User: How does this starting nanobody sit on its target, an acyl carrier protein from Enterobacterales?

Target: MSHENIHARLKELVAEILEVDSAEIAEDALFKTEFGADSITGIEILAAIEAEFGIHLPESHIEKMTDMNSIYTMMQEISATQLEETGQ

Starting design: QVQLVESGGGLVQAGGSLRLSCAASGFNIRILLMGWYRQAPGKEREFVAAIIAISGNTYYADSVKGRFTISRDNAKNTVYLQMNSLKPEDTAVYYCAVMALGYSPGGRISDYWGQGTQVTVSS

Predicted structure:
């Protein structure tokens, strides 16, 4: 999956969890302050990423589920070598 | 399509214990997260506990840590909430909730809720 496709899919999942349109999410917008995210939101995002990309994320990565920039940076760090195709 | 059936609520004295269960059925979706929320009269619904289906990692609200335990049967789509050292402040309707994702590429996130089960803790 290309980097653009990964970013777009991440944004779709986050938007669905936040219950907003993906176009409303600025890359640096904090989910808590801009969209009313609560304590479970980061857990929901982590669970969705693990299932969609077939990867395991350390529990500490919940604290990175604050905005799209942080999430995408995290995904780049675990890179294409750790990302599996959906459905496997 | 997805159905959640809750059980185990009731009346208990302070200091007592209850075990809630929630059986999830009706599937062509991946269950990602199962959890419990509660709503006391006149208050907003609040998160209680959650378990990530694949990893089994568990998460708790501060108000219940050390007293409540969420668990999942590995062979079933059933989640449990063991509630120990119950306090009158734990009185609420407890809701089972499931977050799921469709199997197809581009699958959507869906949230499912149970009907709620009343837990009443008396002094």
């Amino acid at each position: 999956m290309s980097h653009e496709n990964i970013h777009a899919r991440l944004k779709e999942l986050v938007a669905e969890i936040l219950e907003v349109d993906s176009a409303e999410i600025a890359e640096d917008a904090l989910f808590k302050t801009e969209f009313g995210a609560d304590s479970i939101t980061g857990i929901e995002i982590l669970a969705a990423i693990e299932a969609e990309f077939g990867i395991h994320l350390p529990e500490s990565h919940i604290e990175k589920m604050t905005d799209m920039n942080s999430i995408y940076t995290m995904m780049q760090e675990i890179s294409a070598t750790q990302l599996e195709e959906t459905g496997q | 399509q997805v159905q959640l059936v809750e059980s185990g609520g009731g009346l208990v004295q302070a200091g007592g214990s209850l075990r809630l269960s929630c059986a999830a059925s009706g599937f062509n979706i991946r269950i990602l997260l199962m959890g419990w929320y509660r709503q006391a009269p006149g208050k907003e619904r609040e998160f209680v506990a959650a378990i990530i289906a694949i990893s089994g990692n568990t998460y708790y609200a501060d108000s219940v840590k050390g007293r409540f335990t969420i668990s999942r049967d590995n062979a079933k789509n059933t989640v449990y909430l063991q509630m120990n050292s119950l306090k009158p402040e734990d009185t609420a309707v407890y809701y089972c909730a499931v977050m799921a994702l469709g199997y197809s590429p581009g699958g959507r996130i869906s949230d499912y809720w149970g009907q709620g089960t009343q837990v009443t803790v008396s002094s």

Advisor: The structures are modelled, so every binding effect is a prediction too. Numbering runs sequentially along each chain.

The binder covers a mostly helical surface. Its L32, L33, F47, I52, I54 and Y59 lie over a hydrophobic patch that includes target I40, I43, A47 and A51. CDR3 reaches target R9, L13, E16, I17 and E44, with binder D111 near the like-charged target E19 and E44.

User: Does the binder's R30M variant lose affinity for the target?

Advisor: Yes, predicted affinity falls. In CDR1, R30 hydrogen-bonds to the backbone of target A51, while methionine only rests against that residue. Packing apparently cannot replace the polar bond, and the starting design remains the running best.

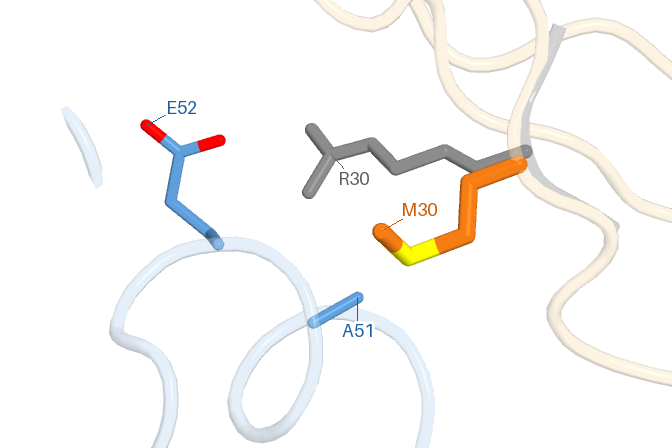
R30M beside target A51 and E52, with the old side chain gray, the new one orange and target residues blue. Here and below, any dashes link polar atoms that lie close in one sampled model; the text goes by what most predictions agree on, which may be fewer bonds.

User: Estimate whether I52F improves, impairs, or maintains binding.

Advisor: It likely impairs binding severely. I52 in CDR2 fits against target I43 and A47, whereas the phenylalanine design has no reliable modelled placement. The ring may be too bulky to lie against this helix. I52 stays.

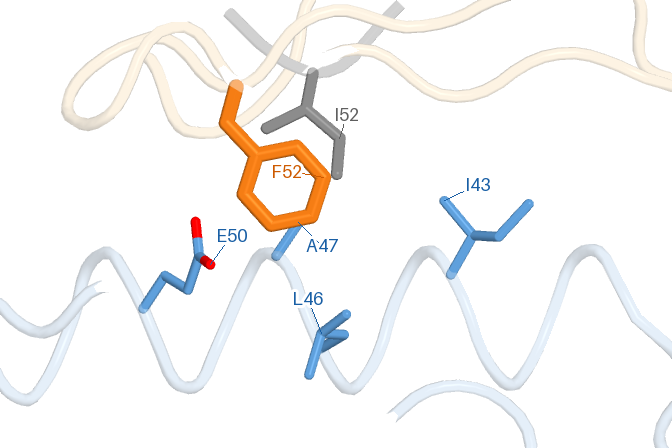
I52F with target I43, L46, A47 and E50.

User: Quick sanity check on A50G: gain, loss, or wash?

Advisor: A predicted loss. A50 in CDR2 grazes target I40, and glycine keeps no steady contact. The methyl group may fill a small space or steady the binder's backbone, and it is retained.

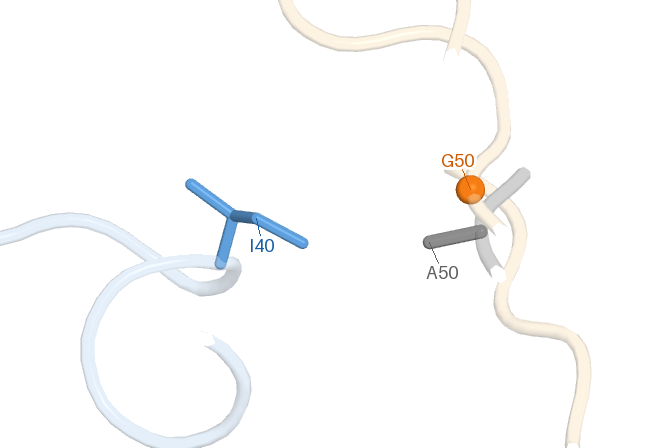
A50G near target I40.

User: Summarise the binding consequence of L33I+G106I+G107F.

Advisor: Greatly reduced binding is predicted, so none is kept. L33 in CDR1 lies against target I43 and E44. In CDR3, G106 brushes target R9 and the G107 backbone hydrogen-bonds to it. The new design has no dependable pose, and the damage cannot be assigned to one substitution.

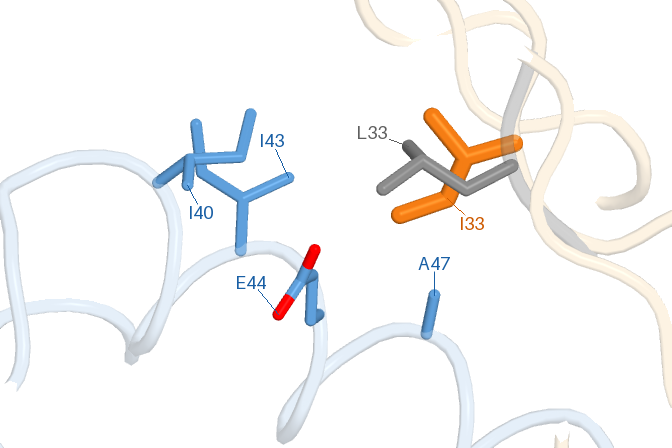
L33I with target I40, I43, E44 and A47.

User: True or false: relative to the running best, A53V would favor binding.

Advisor: True, as modelled, and it becomes the running best. Neither residue at this CDR2 position holds a target contact. Elsewhere, binder Y37 gains packing against target I40, while binder L32 leaves target A48. The benefit may be indirect, through a shift in how the binder sits.

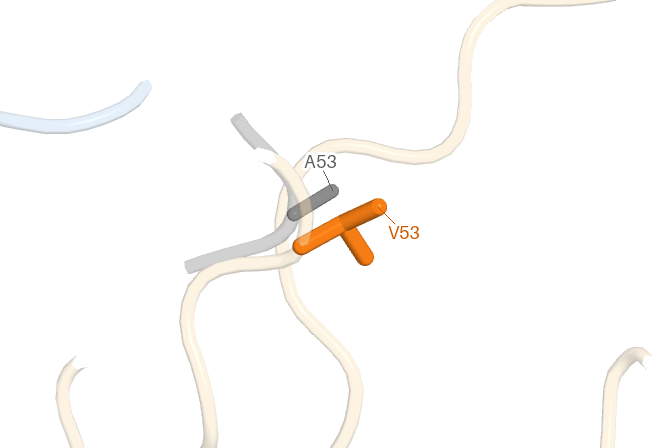
A53V, with no target residue close enough to draw.

User: Does adding M99R cost affinity?

Advisor: Yes, a large loss is predicted. M99 in CDR3 packs against target E44, and arginine adds a salt bridge there. However, binder L32, L33 and Y37 lose their packing against target A51, I43 and I40, respectively. That seems to outweigh the bridge, along with new contacts from binder R30 to target E52 and binder L32 to target A48. M99 stays.

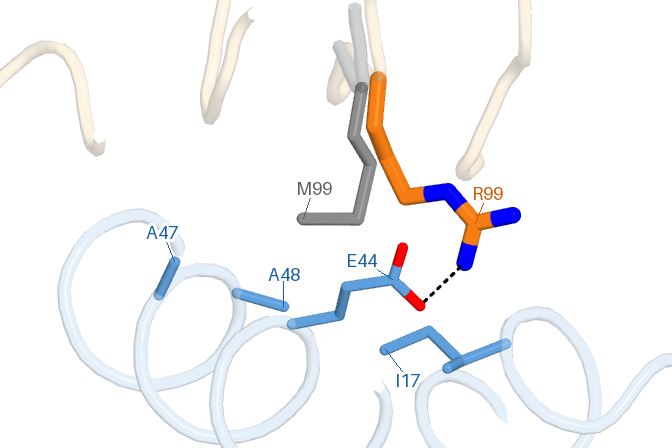
M99R with target I17, E44, A47 and A48.

User: Would L33W+Y59N+I109S improve, impair, or maintain binding?

Advisor: It likely impairs binding severely and is dropped. Binder L33 covers target I40, I43 and E44; Y59 in CDR2 covers target I43, E59 and I62; and I109 in CDR3 covers target L13, E16 and I17. No trustworthy pose emerges afterward. Crowding by tryptophan or lost hydrophobic surface at the other sites could each contribute.

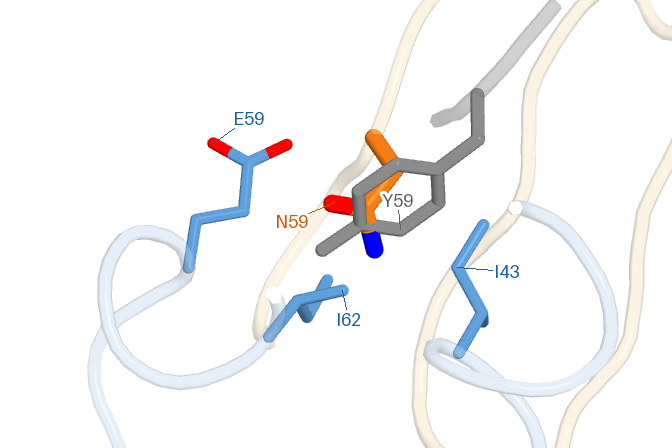
Y59N with target I43, E59 and I62.

User: R30A: gain, loss, or wash?

Advisor: A large predicted loss, so R30 stays. In the running best it only skims target A51, yet the alanine design cannot be placed reliably. That light contact does not explain so large an effect.

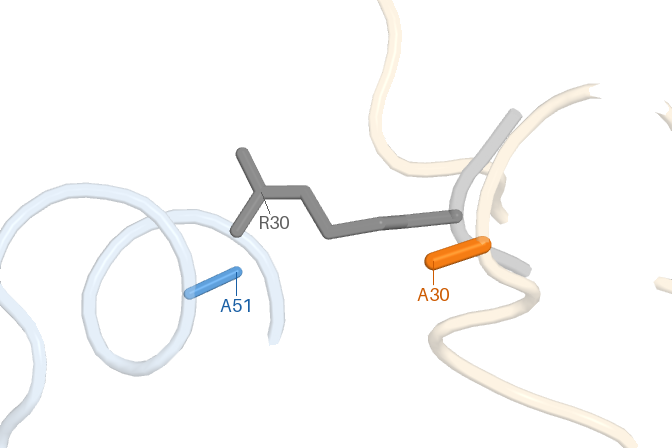
R30A near target A51.

User: Summarise what M99Q does to binding.

Advisor: Predicted binding is sharply reduced. Methionine lies against target E44, while glutamine leaves the bound arrangement uncertain. The two are similar in length, which suggests that nonpolar character matters here. M99 is retained.

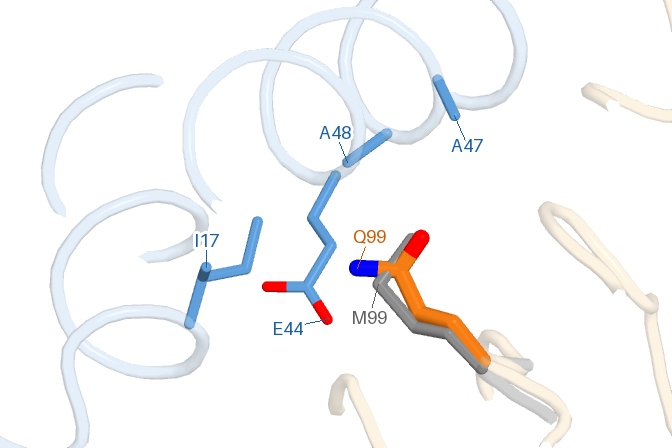
M99Q with target I17, E44, A47 and A48.

User: True or false: G106L would favor binding.

Advisor: False; it is predicted to disfavor binding strongly. G106 lightly touches target R9, and leucine finds no lasting contact. Glycine, which stays, may permit a CDR3 shape that larger residues resist.

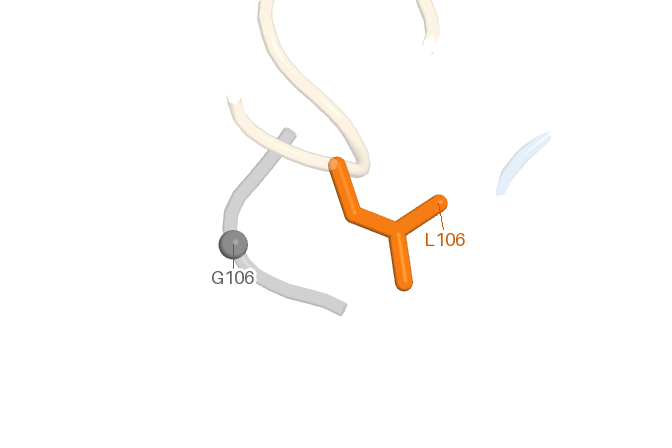
G106L, with the old binder laid onto the new pose and no target residue close enough to draw.

User: Does the L101F variant lose affinity?

Advisor: Yes, predicted affinity drops steeply. L101 in CDR3 grazes target R9, L13, A51 and E52, and phenylalanine presses more closely on the last three. But binder L32 loses target A47, and binder R108 loses its salt bridge to target E16. The ring may push its neighbours out of position, and it is not kept.

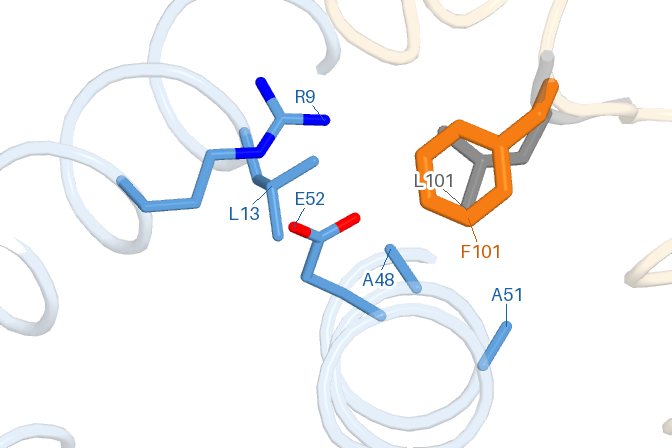
L101F with target R9, L13, A48, A51 and E52.

User: Estimate the effect of G107R on binding.

Advisor: It likely impairs binding severely. The backbone hydrogen bond to target R9 disappears, and arginine only brushes target E16 and E19. Binder R108 also loses its hold on E16, although binder F47 gains target I43. Loop shape seems to matter more than extra positive charge, and G107 stays.

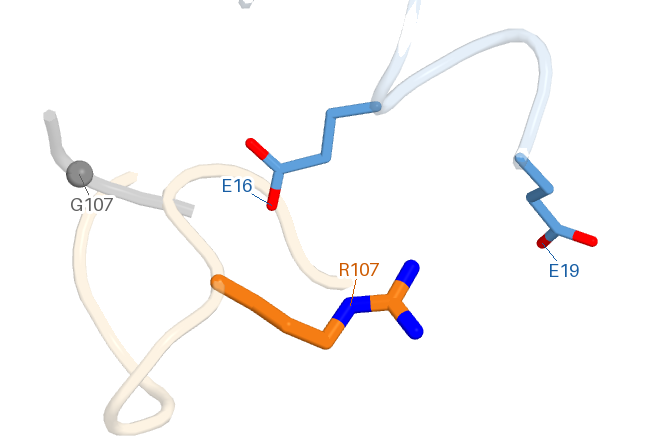
G107R near target E16 and E19, with the old binder laid onto the new pose.

User: Quick check on Y59R: gain, loss, or wash?

Advisor: A large predicted loss. Arginine keeps tyrosine's packing against target I43 and I62 and hydrogen-bonds to the backbone of target S39, but loses target E59. A flat ring probably covers this patch better than a flexible, charged chain. Y59 stays.

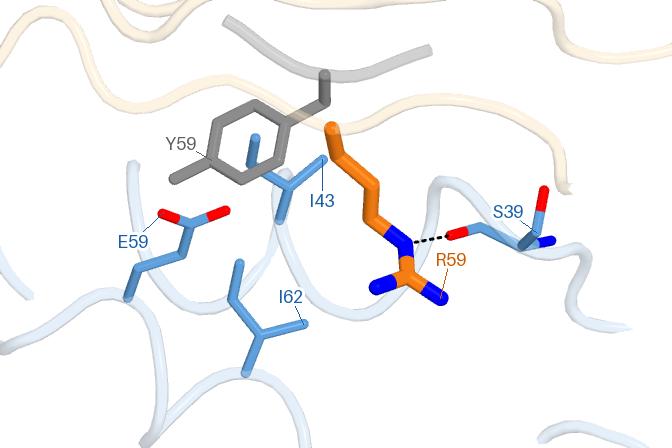
Y59R with target S39, I43, E59 and I62.

User: What is the binding consequence of M99G?

Advisor: Much weaker binding is predicted, so methionine remains. Glycine removes the side chain that meets target E44, and no convincing pose results. Together with arginine and glutamine, this points to a need for nonpolar bulk.

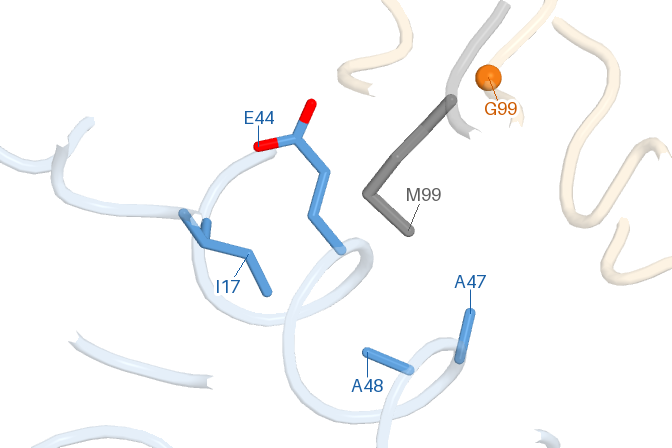
M99G with target I17, E44, A47 and A48.

User: True or false: S55H would favor binding over the running best.

Advisor: True, by prediction. S55 in CDR2 has no stable target contact, whereas histidine hydrogen-bonds to target E50, plausibly thanks to its longer reach. Binder L32 also regains target A48. S55H joins A53V in the running best.

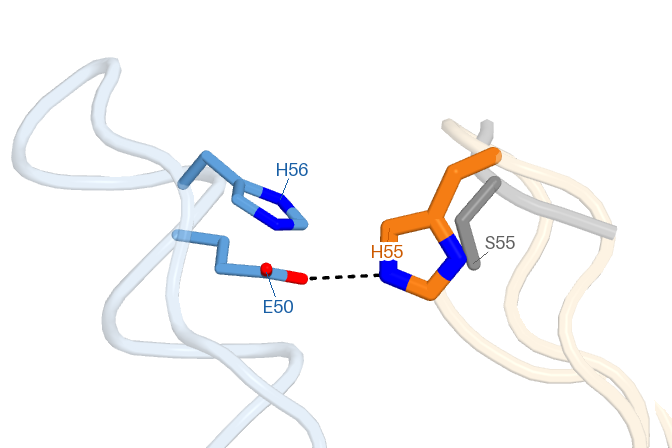
S55H with target E50 and H56.

User: Does G106E+G107E+R108K lose affinity?

Advisor: Yes, a large loss is expected, and none is carried forward. Both glycines' contacts with target R9 vanish. Lysine still lies against target E16 but lacks arginine's salt bridge. Altered loop shape, added negative charge near an acidic surface and the missing bridge could all contribute.

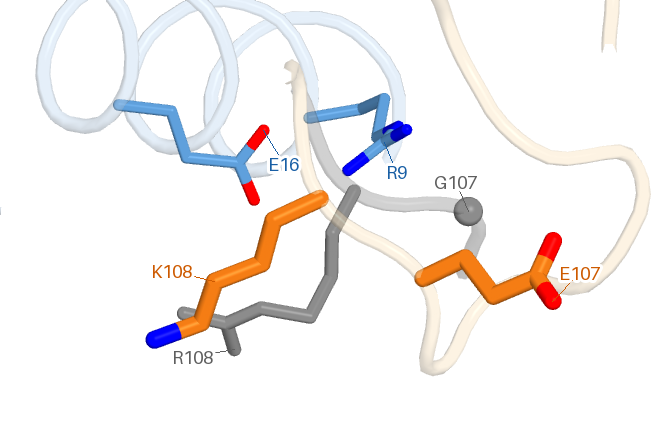
G107E+R108K with target R9 and E16.

User: Estimate whether H55S+L101Q+D111T improves, impairs, or maintains binding.

Advisor: It likely maintains binding, leaving the running best unchanged. Serine gives up the bond to target E50, glutamine forms one to target E52, and threonine removes a negative charge near target E19 and E44. Binder R30 and I109 gain packing against target A51 and A48, respectively, but I109 stops packing against target E16, and binder L32 loses target A47 and A48. These changes may cancel.

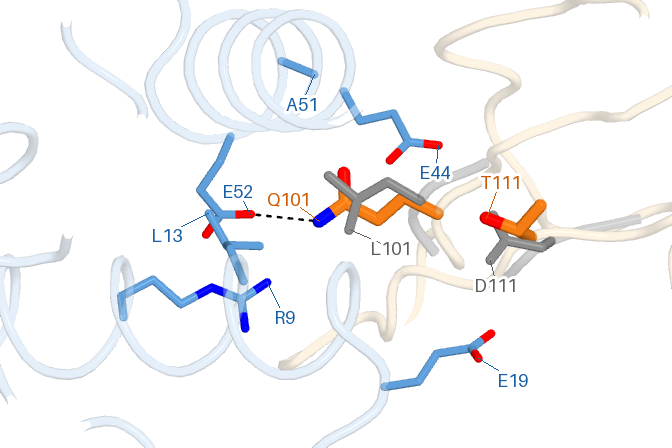
L101Q+D111T with target residues including E19, E44, A51 and E52.

User: And I29E+L32F+I54R: gain, loss, or wash?

Advisor: A predicted gain, and all three are kept. Binder position 29 in CDR1 has no steady contact either way. F32 covers target A47, A48 and A51 as leucine does, and these small alanines plausibly leave room for a ring. In CDR2, I54 only grazes target E50, while R54 rests against target G54 and hydrogen-bonds to its backbone. Binder L101 also settles against target A51 and E52, and binder D111 is no longer close to target E44. No single substitution can take the credit.

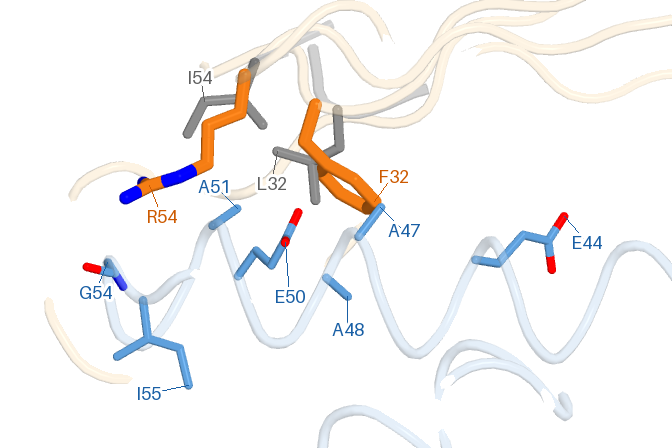
L32F+I54R with target residues including A47, A48, E50, A51 and G54.

User: Which design is best overall?

Advisor: I29E+L32F+A53V+I54R+S55H has a confidently modelled interface and is predicted to bind far better than the start.

Final design: QVQLVESGGGLVQAGGSLRLSCAASGFNERIFLMGWYRQAPGKEREFVAAIIVRHGNTYYADSVKGRFTISRDNAKNTVYLQMNSLKPEDTAVYYCAVMALGYSPGGRISDYWGQGTQVTVSS

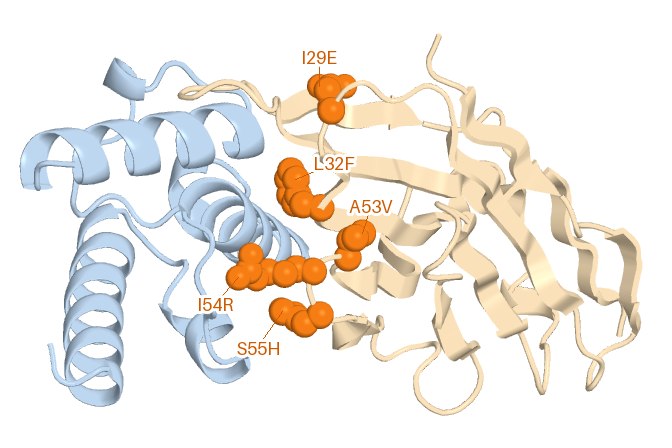
The final complex, with the target pale blue, the binder pale orange and side chains that differ from the start as orange spheres.

User: What does this target want from a binder?

Advisor: The predictions favor a closely fitted, largely nonpolar centre: binder F32 over the target's alanines, framework F47 on target I40, binder I52 and Y59 around target I43, and binder L33 and M99 against target E44. In CDR3, they favor glycines at 106 and 107, R108 paired with target E16, and I109 against target L13 and I17.

Around the rim, they favor hydrogen-bonding side chains with reach: binder R30 to the backbone of target A51, binder H55 to target E50, and binder R54 to the backbone of target G54. The support for F32 and R54 comes only jointly with E29, while binder V53 seems to help indirectly.

They disfavor phenylalanine at binder 52 or 101, glycine at 50, polar or tiny residues at 99, and replacing R30, Y59, G106 or G107. Although the target is acidic, arginine at binder 59, 99 or 107 is predicted to weaken binding greatly, so added charge appears useful only where the existing fit survives.